Designing a minibinder against OsmC

The target is the osmotically inducible protein OsmC from Pseudomonadota.

Target sequence: MEISAHIRNRPNEHEVRLSTAGAGQRLAVAAKASGSGSAVNGGELLMAALATCYCNDLYREAARLGIEITGCEVVATAQFNGVGLGAESVVYSAKVESSASPEQVELLFVETDRLAEIHNTLRAGCPVQRVAWHEPEREQGQSHTSSADGSRPELKR

Starting binder sequence: SRSLTRTQREQLRQAGRQPDYIEAAIQLLPVEKTASPEDKPRIRAIIRAFIRNDRPRAERLLREILA

Predicted starting complex, target first:
Amino acid sequence: MEISAHIRNRPNEHEVRLSTAGAGQRLAVAAKASGSGSAVNGGELLMAALATCYCNDLYREAARLGIEITGCEVVATAQFNGVGLGAESVVYSAKVESSASPEQVELLFVETDRLAEIHNTLRAGCPVQRVAWHEPEREQGQSHTSSADGSRPELKR
Amino acid sequence: SRSLTRTQREQLRQAGRQPDYIEAAIQLLPVEKTASPEDKPRIRAIIRAFIRNDRPRAERLLREILA
């Protein structure tokens, strides 16, 4: 299953399109108020990816294990100590809202940590390669457009 | 323990044979759910021992509850 992100940026314009197996959606990320680029940096998005993955995986594994949870909160942090340097000291923590025993909740955390795909991608040191530009394929329709606003095309300043 | 059913005893023995400590803890979830109030705290202690990868403690607690 292929997952992709497509960024288009111009002065005062920043567009993020995400796709899973050809089904696309948009992620709202503001353009920087002055200067170039986006208001949210890559390190912030990397931490959001870790936290999002773990949060979603908590619900997936909770259902599989028969452990009921009614909410979760995840915090991920990393140190970025210089221009061009990779992240150091990546850590995260989570809490859940649940009536399950502390042992069941701890088991949920440990099992989810083992199965967390973005955590495991970073743990493995996944290689990254620059390739020649190819025009992205046109998305098929929005089969995942069930957000409250649907396809919101409006751009902000 | 005298309050364990035959099914619960077999589930506990099977968890003790599981070499993966997280899978062993997972196999104990249905036992904890169905256990008597007397046995639940003991089963939770076994689960906790597995989660912490303390197999000697988990095996000791298993022997005690199955005695």

Every structure and outcome here is a computer prediction, not a laboratory measurement.

What happens when K33Q swaps a lysine in the binder's second helix for a neutral glutamine? The design ranks about the same. K33 has no lasting contact with the target, and Q33 only grazes the target's G66 and Q104, so there seems little to gain or lose. The starting design remains the current lead.

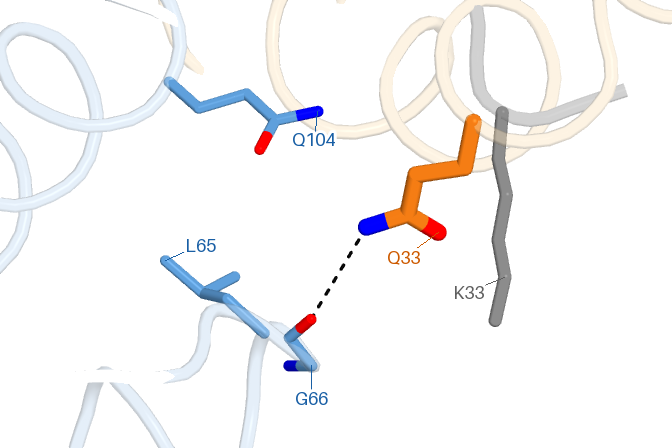
K33Q beside target residues L65, G66 and Q104, with the old side chain in gray, the new one in orange and the target's residues in blue. Throughout, dashed lines are the polar contacts of just the one model drawn; the description keeps to bonds found in a majority of the models.

Does removing a charge from the third helix, with R44Q, make a difference? The predicted effect is neutral, and the mutation is not kept. The binder's R44 rests against the target's S101 and E103, while glutamine reaches only E103. In this setting, a fairly long polar side chain appears to be an adequate substitute.

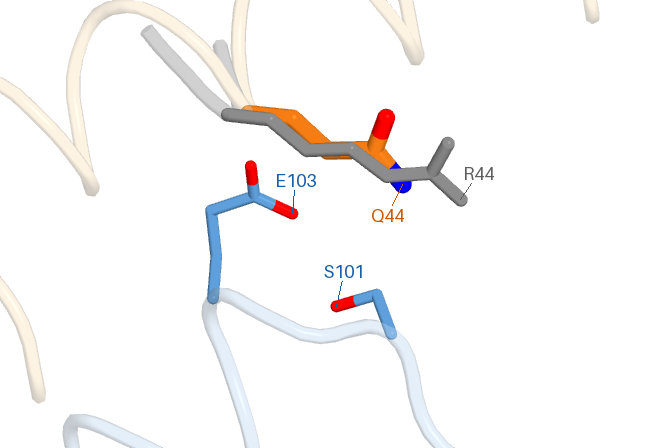
R44Q with the target's S101 and E103.

How about D20T, in the loop before the binder's second helix? This variant ranks lower. D20 forms a salt bridge with the target's R114, which an uncharged threonine cannot supply. That loss is a plausible cause, although the variant cannot be placed reliably on the target. D20 stays.

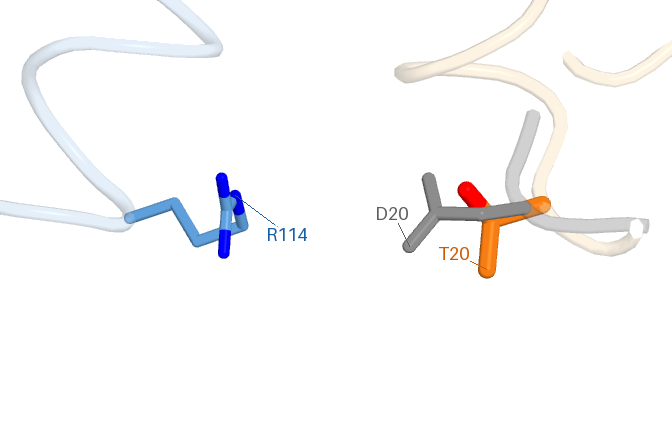
D20T next to the target's R114.

What does an aromatic ring do in the second helix, as L29F? It leaves the ranking essentially unchanged. L29 lies against the target's L65, Q104 and L107, and phenylalanine trades L65 for E103. Other contacts shift too: the binder's I51 gains the target's V110, for instance, while its D20 loses the salt bridge. Gains and losses may cancel, and the mutation is set aside.

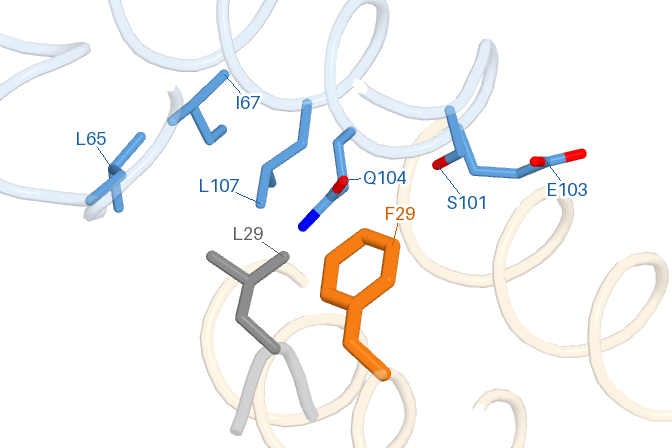
L29F among target residues including L65, E103, Q104 and L107.

And if the same position takes a smaller side chain, with L29V? The result is expected to be a much stronger binder, and it becomes the current lead. Valine gives up leucine's contacts and settles against I67 in a target loop. Meanwhile the binder's K33 gains a hydrogen bond to the backbone of the target's G66, and the binder's I47 meets the target's E103. The shorter side chain probably lets the helix sit more snugly against that loop.

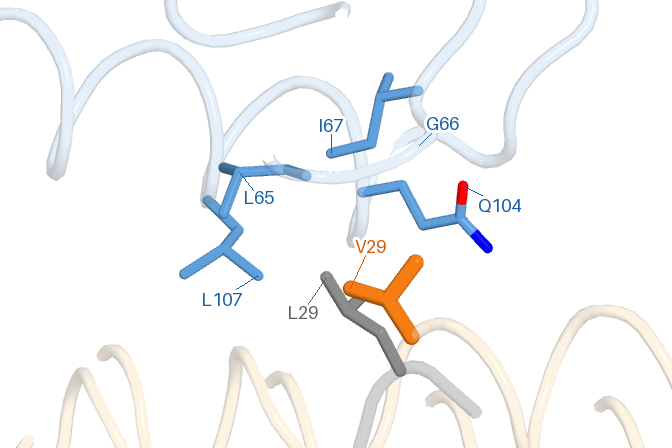
L29V with the target's L65, G66, I67, Q104 and L107.

With V29 in place, what comes of I22R, near the start of the second helix? The predicted effect is negative, so I22 is retained. Isoleucine makes a hydrophobic contact with the target's V110, whereas arginine lies against the target's R114. Exchanging a nonpolar fit for neighboring positive charges is the likely cost.

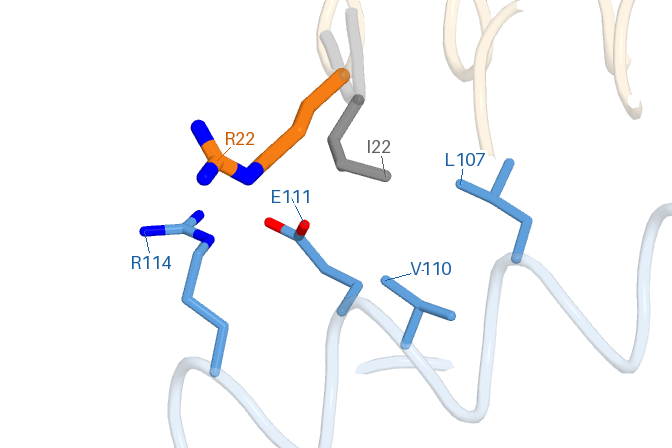
I22R near the target's L107, V110, E111 and R114.

How does I26L fare, moving just a branch point in the middle of that helix? It ranks far lower and is dropped. The binder's I26 fits against the target's L65, L107 and E111, but with leucine no dependable bound arrangement emerges. Since the two side chains match in size and are both hydrophobic, shape appears to be what matters here.

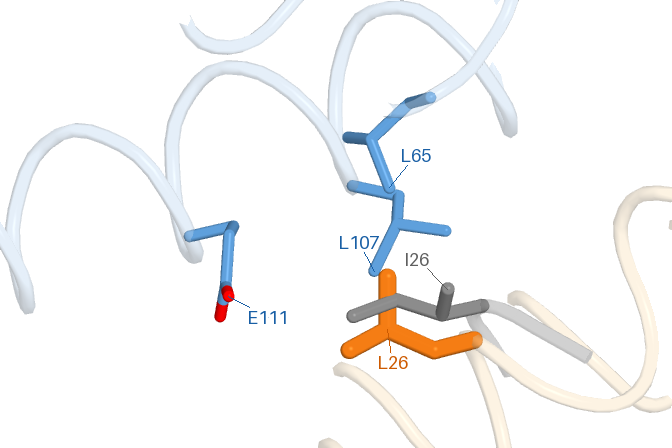
I26L with the target's L65, L107 and E111.

What if position 29 now becomes tyrosine, through V29Y? This design is expected to be a much weaker binder, and V29 stays. Valine's contact is with the target's I67, while the tyrosine variant's position is uncertain. Its ring may prevent the close fit that valine allows. Bulk need not rule out docking altogether, though, since phenylalanine earlier did about as well as leucine.

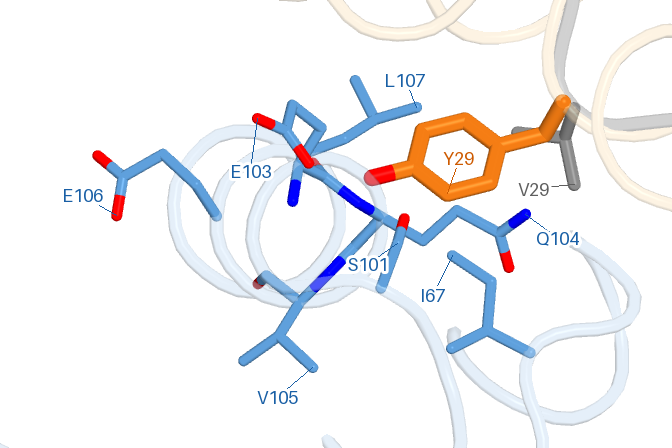
V29Y laid onto the earlier design's pose, with target residues including I67, Q104 and L107.

What follows from reversing a charge in the third helix with R44E? The predicted effect is strongly negative. R44 lies on the target's S101 and E103, and the glutamate variant has no trustworthy placement. Neutral glutamine was tolerated in the starting design, which suggests that repulsion from E103 matters more than losing the positive charge. The current lead keeps R44.

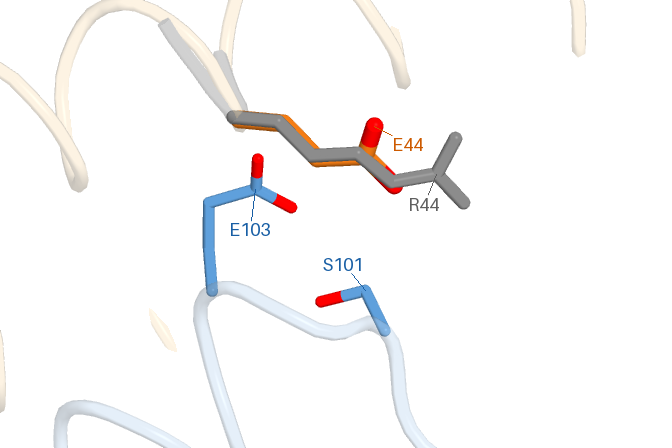
R44E beside the target's S101 and E103.

Suppose E32Q turns an acid in the second helix into its amide: what then? The design ranks far lower and is discarded. The binder's E32 hydrogen bonds to the target's S101 and Q104 and also leans on Q104. Glutamine has the same reach but replaces an accepting oxygen with a donor group, which may spoil that pattern. The modelled complex is too uncertain to confirm this.

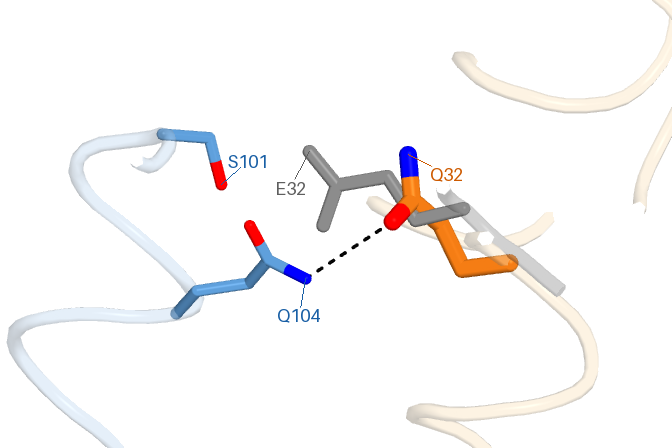
E32Q with the target's S101 and Q104.

Where does a small hydroxyl side chain at that position, E32S, leave the design? It is expected to bind much more weakly, so E32 stays. Serine still hydrogen bonds to the target's Q104, but no longer to S101. The binder's V29 also loses the target's I67, and its I47 loses the target's E103, hinting that glutamate steadies the wider interface.

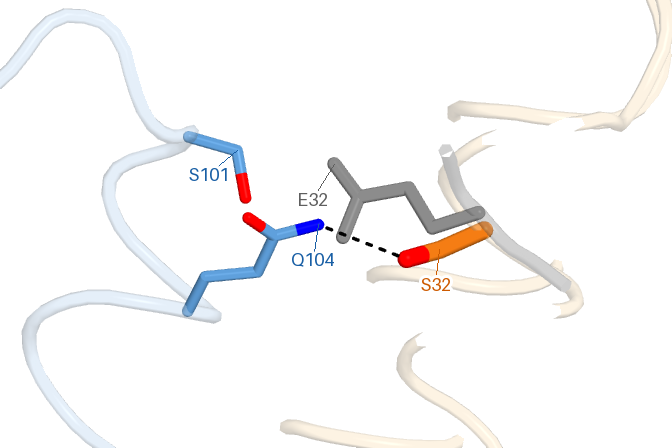
E32S beside the target's S101 and Q104.

What does K33Q do when it is made on the current lead, which carries V29? It ranks higher and is carried forward. Glutamine preserves lysine's hydrogen bond to the backbone of the target's G66 and also bonds to the target's Q104. The same mutation was neutral in the first step, and only position 29 distinguishes the two settings. Valine apparently brings residue 33 to where its amide can be useful.

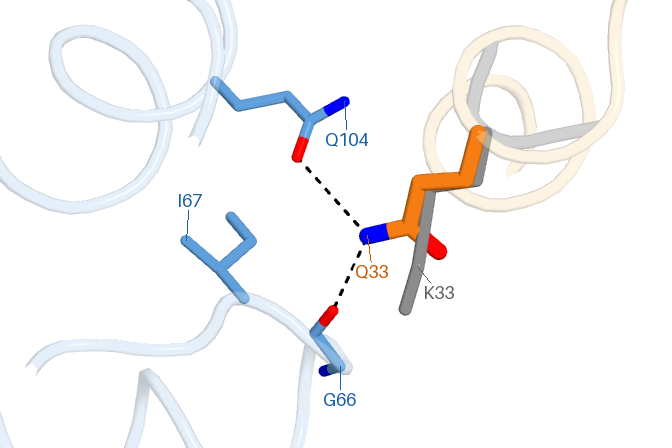
K33Q with the target's G66, I67 and Q104.

How does the third helix respond to I51L? Predicted binding is about unchanged, and I51 is kept. Either side chain rests on the target's E106 and L107, although with leucine the binder's R48 stops packing against the target's E103. This site seems less particular about shape than position 26, where the same exchange was costly.

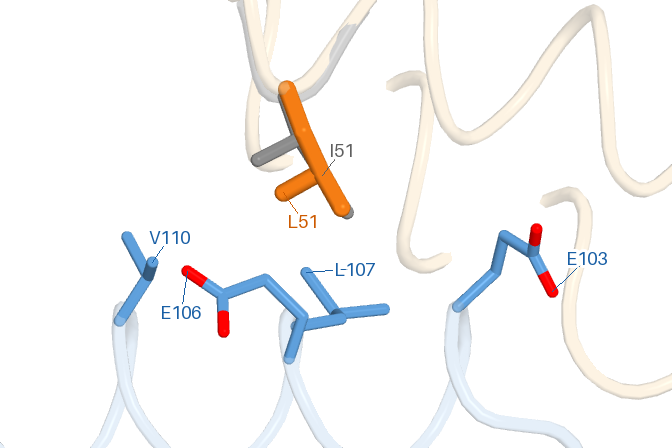
I51L among the target's E103, E106, L107 and V110.

What about Y21P, which puts a proline at the start of the second helix? The predicted effect is positive, and this design becomes the current lead. Neither tyrosine nor proline keeps a contact with the target, so the contacts do not explain the gain. Proline often suits the first turn of a helix and might help set the binder's shape, but that is conjecture.

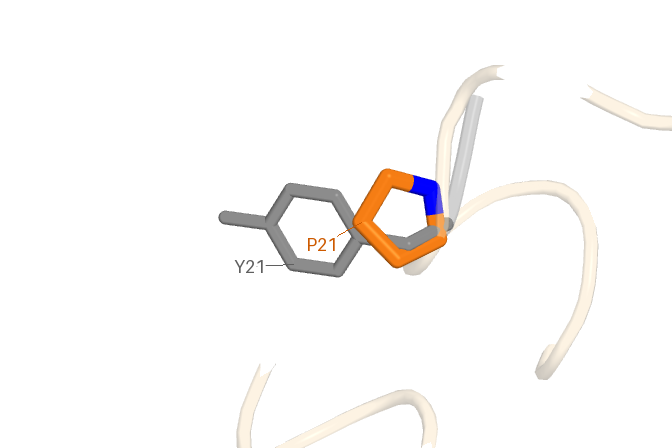
Y21P, with no target residue close enough to be drawn.

How does histidine compare with arginine in the third helix, as R44H? The variant ranks far lower and is not adopted. H44 touches the target's S101 and E103 just as R44 does, leaving no obvious explanation in the contacts. Perhaps a short, rigid ring fits less well than a flexible arginine or glutamine, though glutamine was tried only in the starting design.

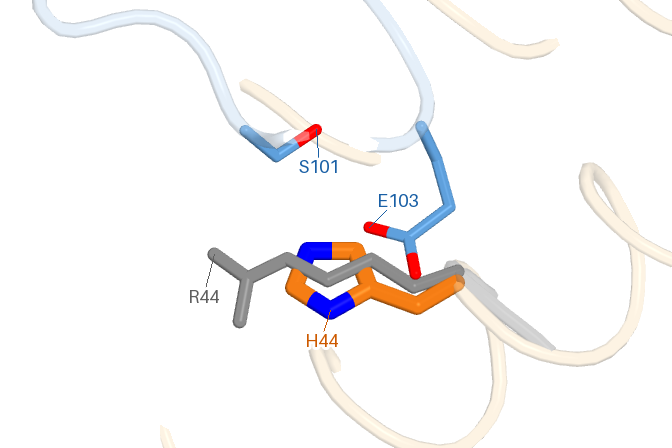
R44H with the target's S101 and E103.

What is the effect of E32N, placing a short amide in the second helix? A much weaker binder is expected, and the current lead stands. Asparagine holds the hydrogen bond to the target's Q104 but loses S101, and the binder's V29 and Q33 both let go of Q104. A new salt bridge from the binder's R44 to the target's E103 evidently does not compensate. Taken with glutamine and serine, this suggests that position 32 needs both reach and a carboxylate.

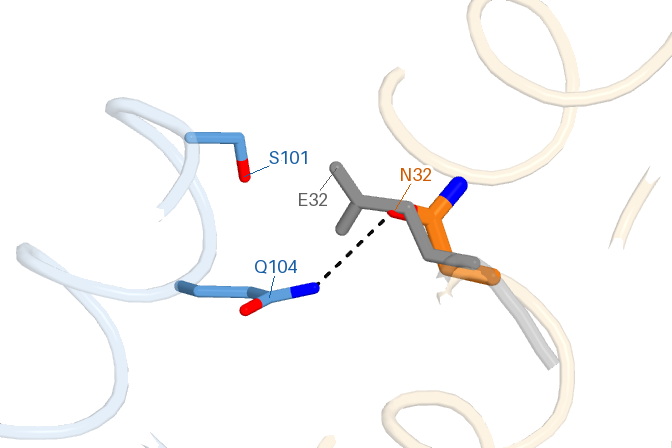
E32N next to the target's S101 and Q104.

And what happens when A25Y enlarges a side chain in the second helix? The predicted effect is large and negative, so A25 remains. Alanine's methyl group sits against the target's L107, and the tyrosine variant finds no convincing fit. There is probably too little room for a ring between the two helices.

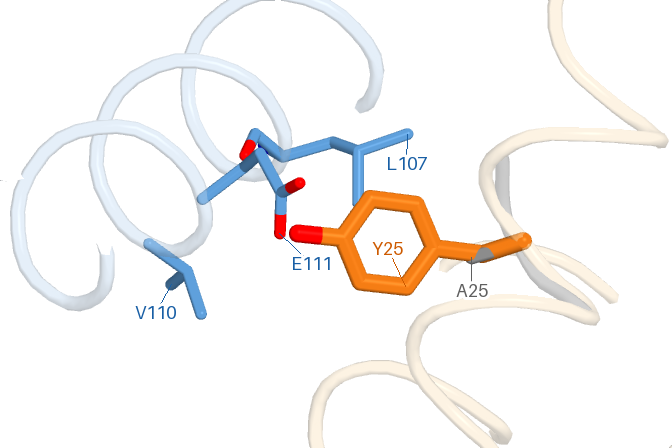
A25Y laid onto the earlier design's pose, with the target's L107, V110 and E111.

The best design overall carries L29V, K33Q and Y21P. It ranks far higher than the starting design, and its interface is predicted with confidence.

Final binder sequence: SRSLTRTQREQLRQAGRQPDPIEAAIQLVPVEQTASPEDKPRIRAIIRAFIRNDRPRAERLLREILA

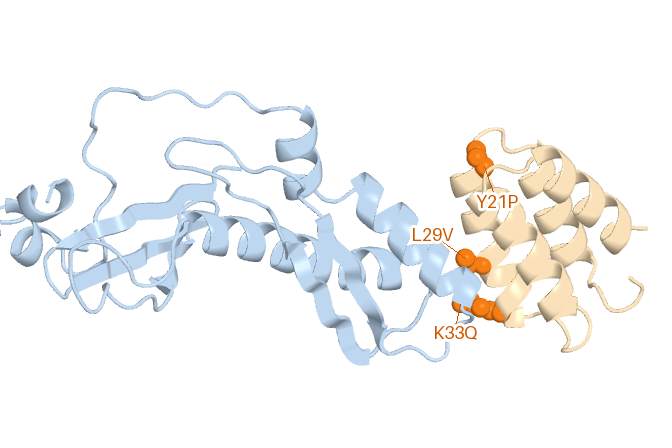
The whole final complex, with the target in pale blue, the binder in pale orange and the side chains that differ from the start as orange spheres.

So what does OsmC want from a binder? The predictions favor a closely fitted nonpolar face on the binder's second helix. There I22 meets the target's V110, a small A25 meets its L107, and I26 fits against its L65, L107 and E111, while a compact V29 lies on its I67 and Q104. Further along, they favor specific polar groups: glutamate at binder position 32 for the target's S101 and Q104 and, once V29 is present, glutamine at 33 for the target's G66 backbone and Q104.

On the binder's third helix, R44, I47 and R48 gather around the target's E103, with R48 forming a salt bridge, although 47 and 48 were never varied. Binder position 51 accepts isoleucine or leucine against the target's E106 and L107. Proline is favored at binder position 21 despite making no steady contact.

In the binder, the predictions argue against tyrosine at 25 or 29, leucine at 26, arginine at 22, glutamate or histidine at 44, and glutamine, serine or asparagine at 32. Threonine at 20 is also disfavored, at least in the starting design. At this site, even a chemically conservative exchange can carry a large predicted cost.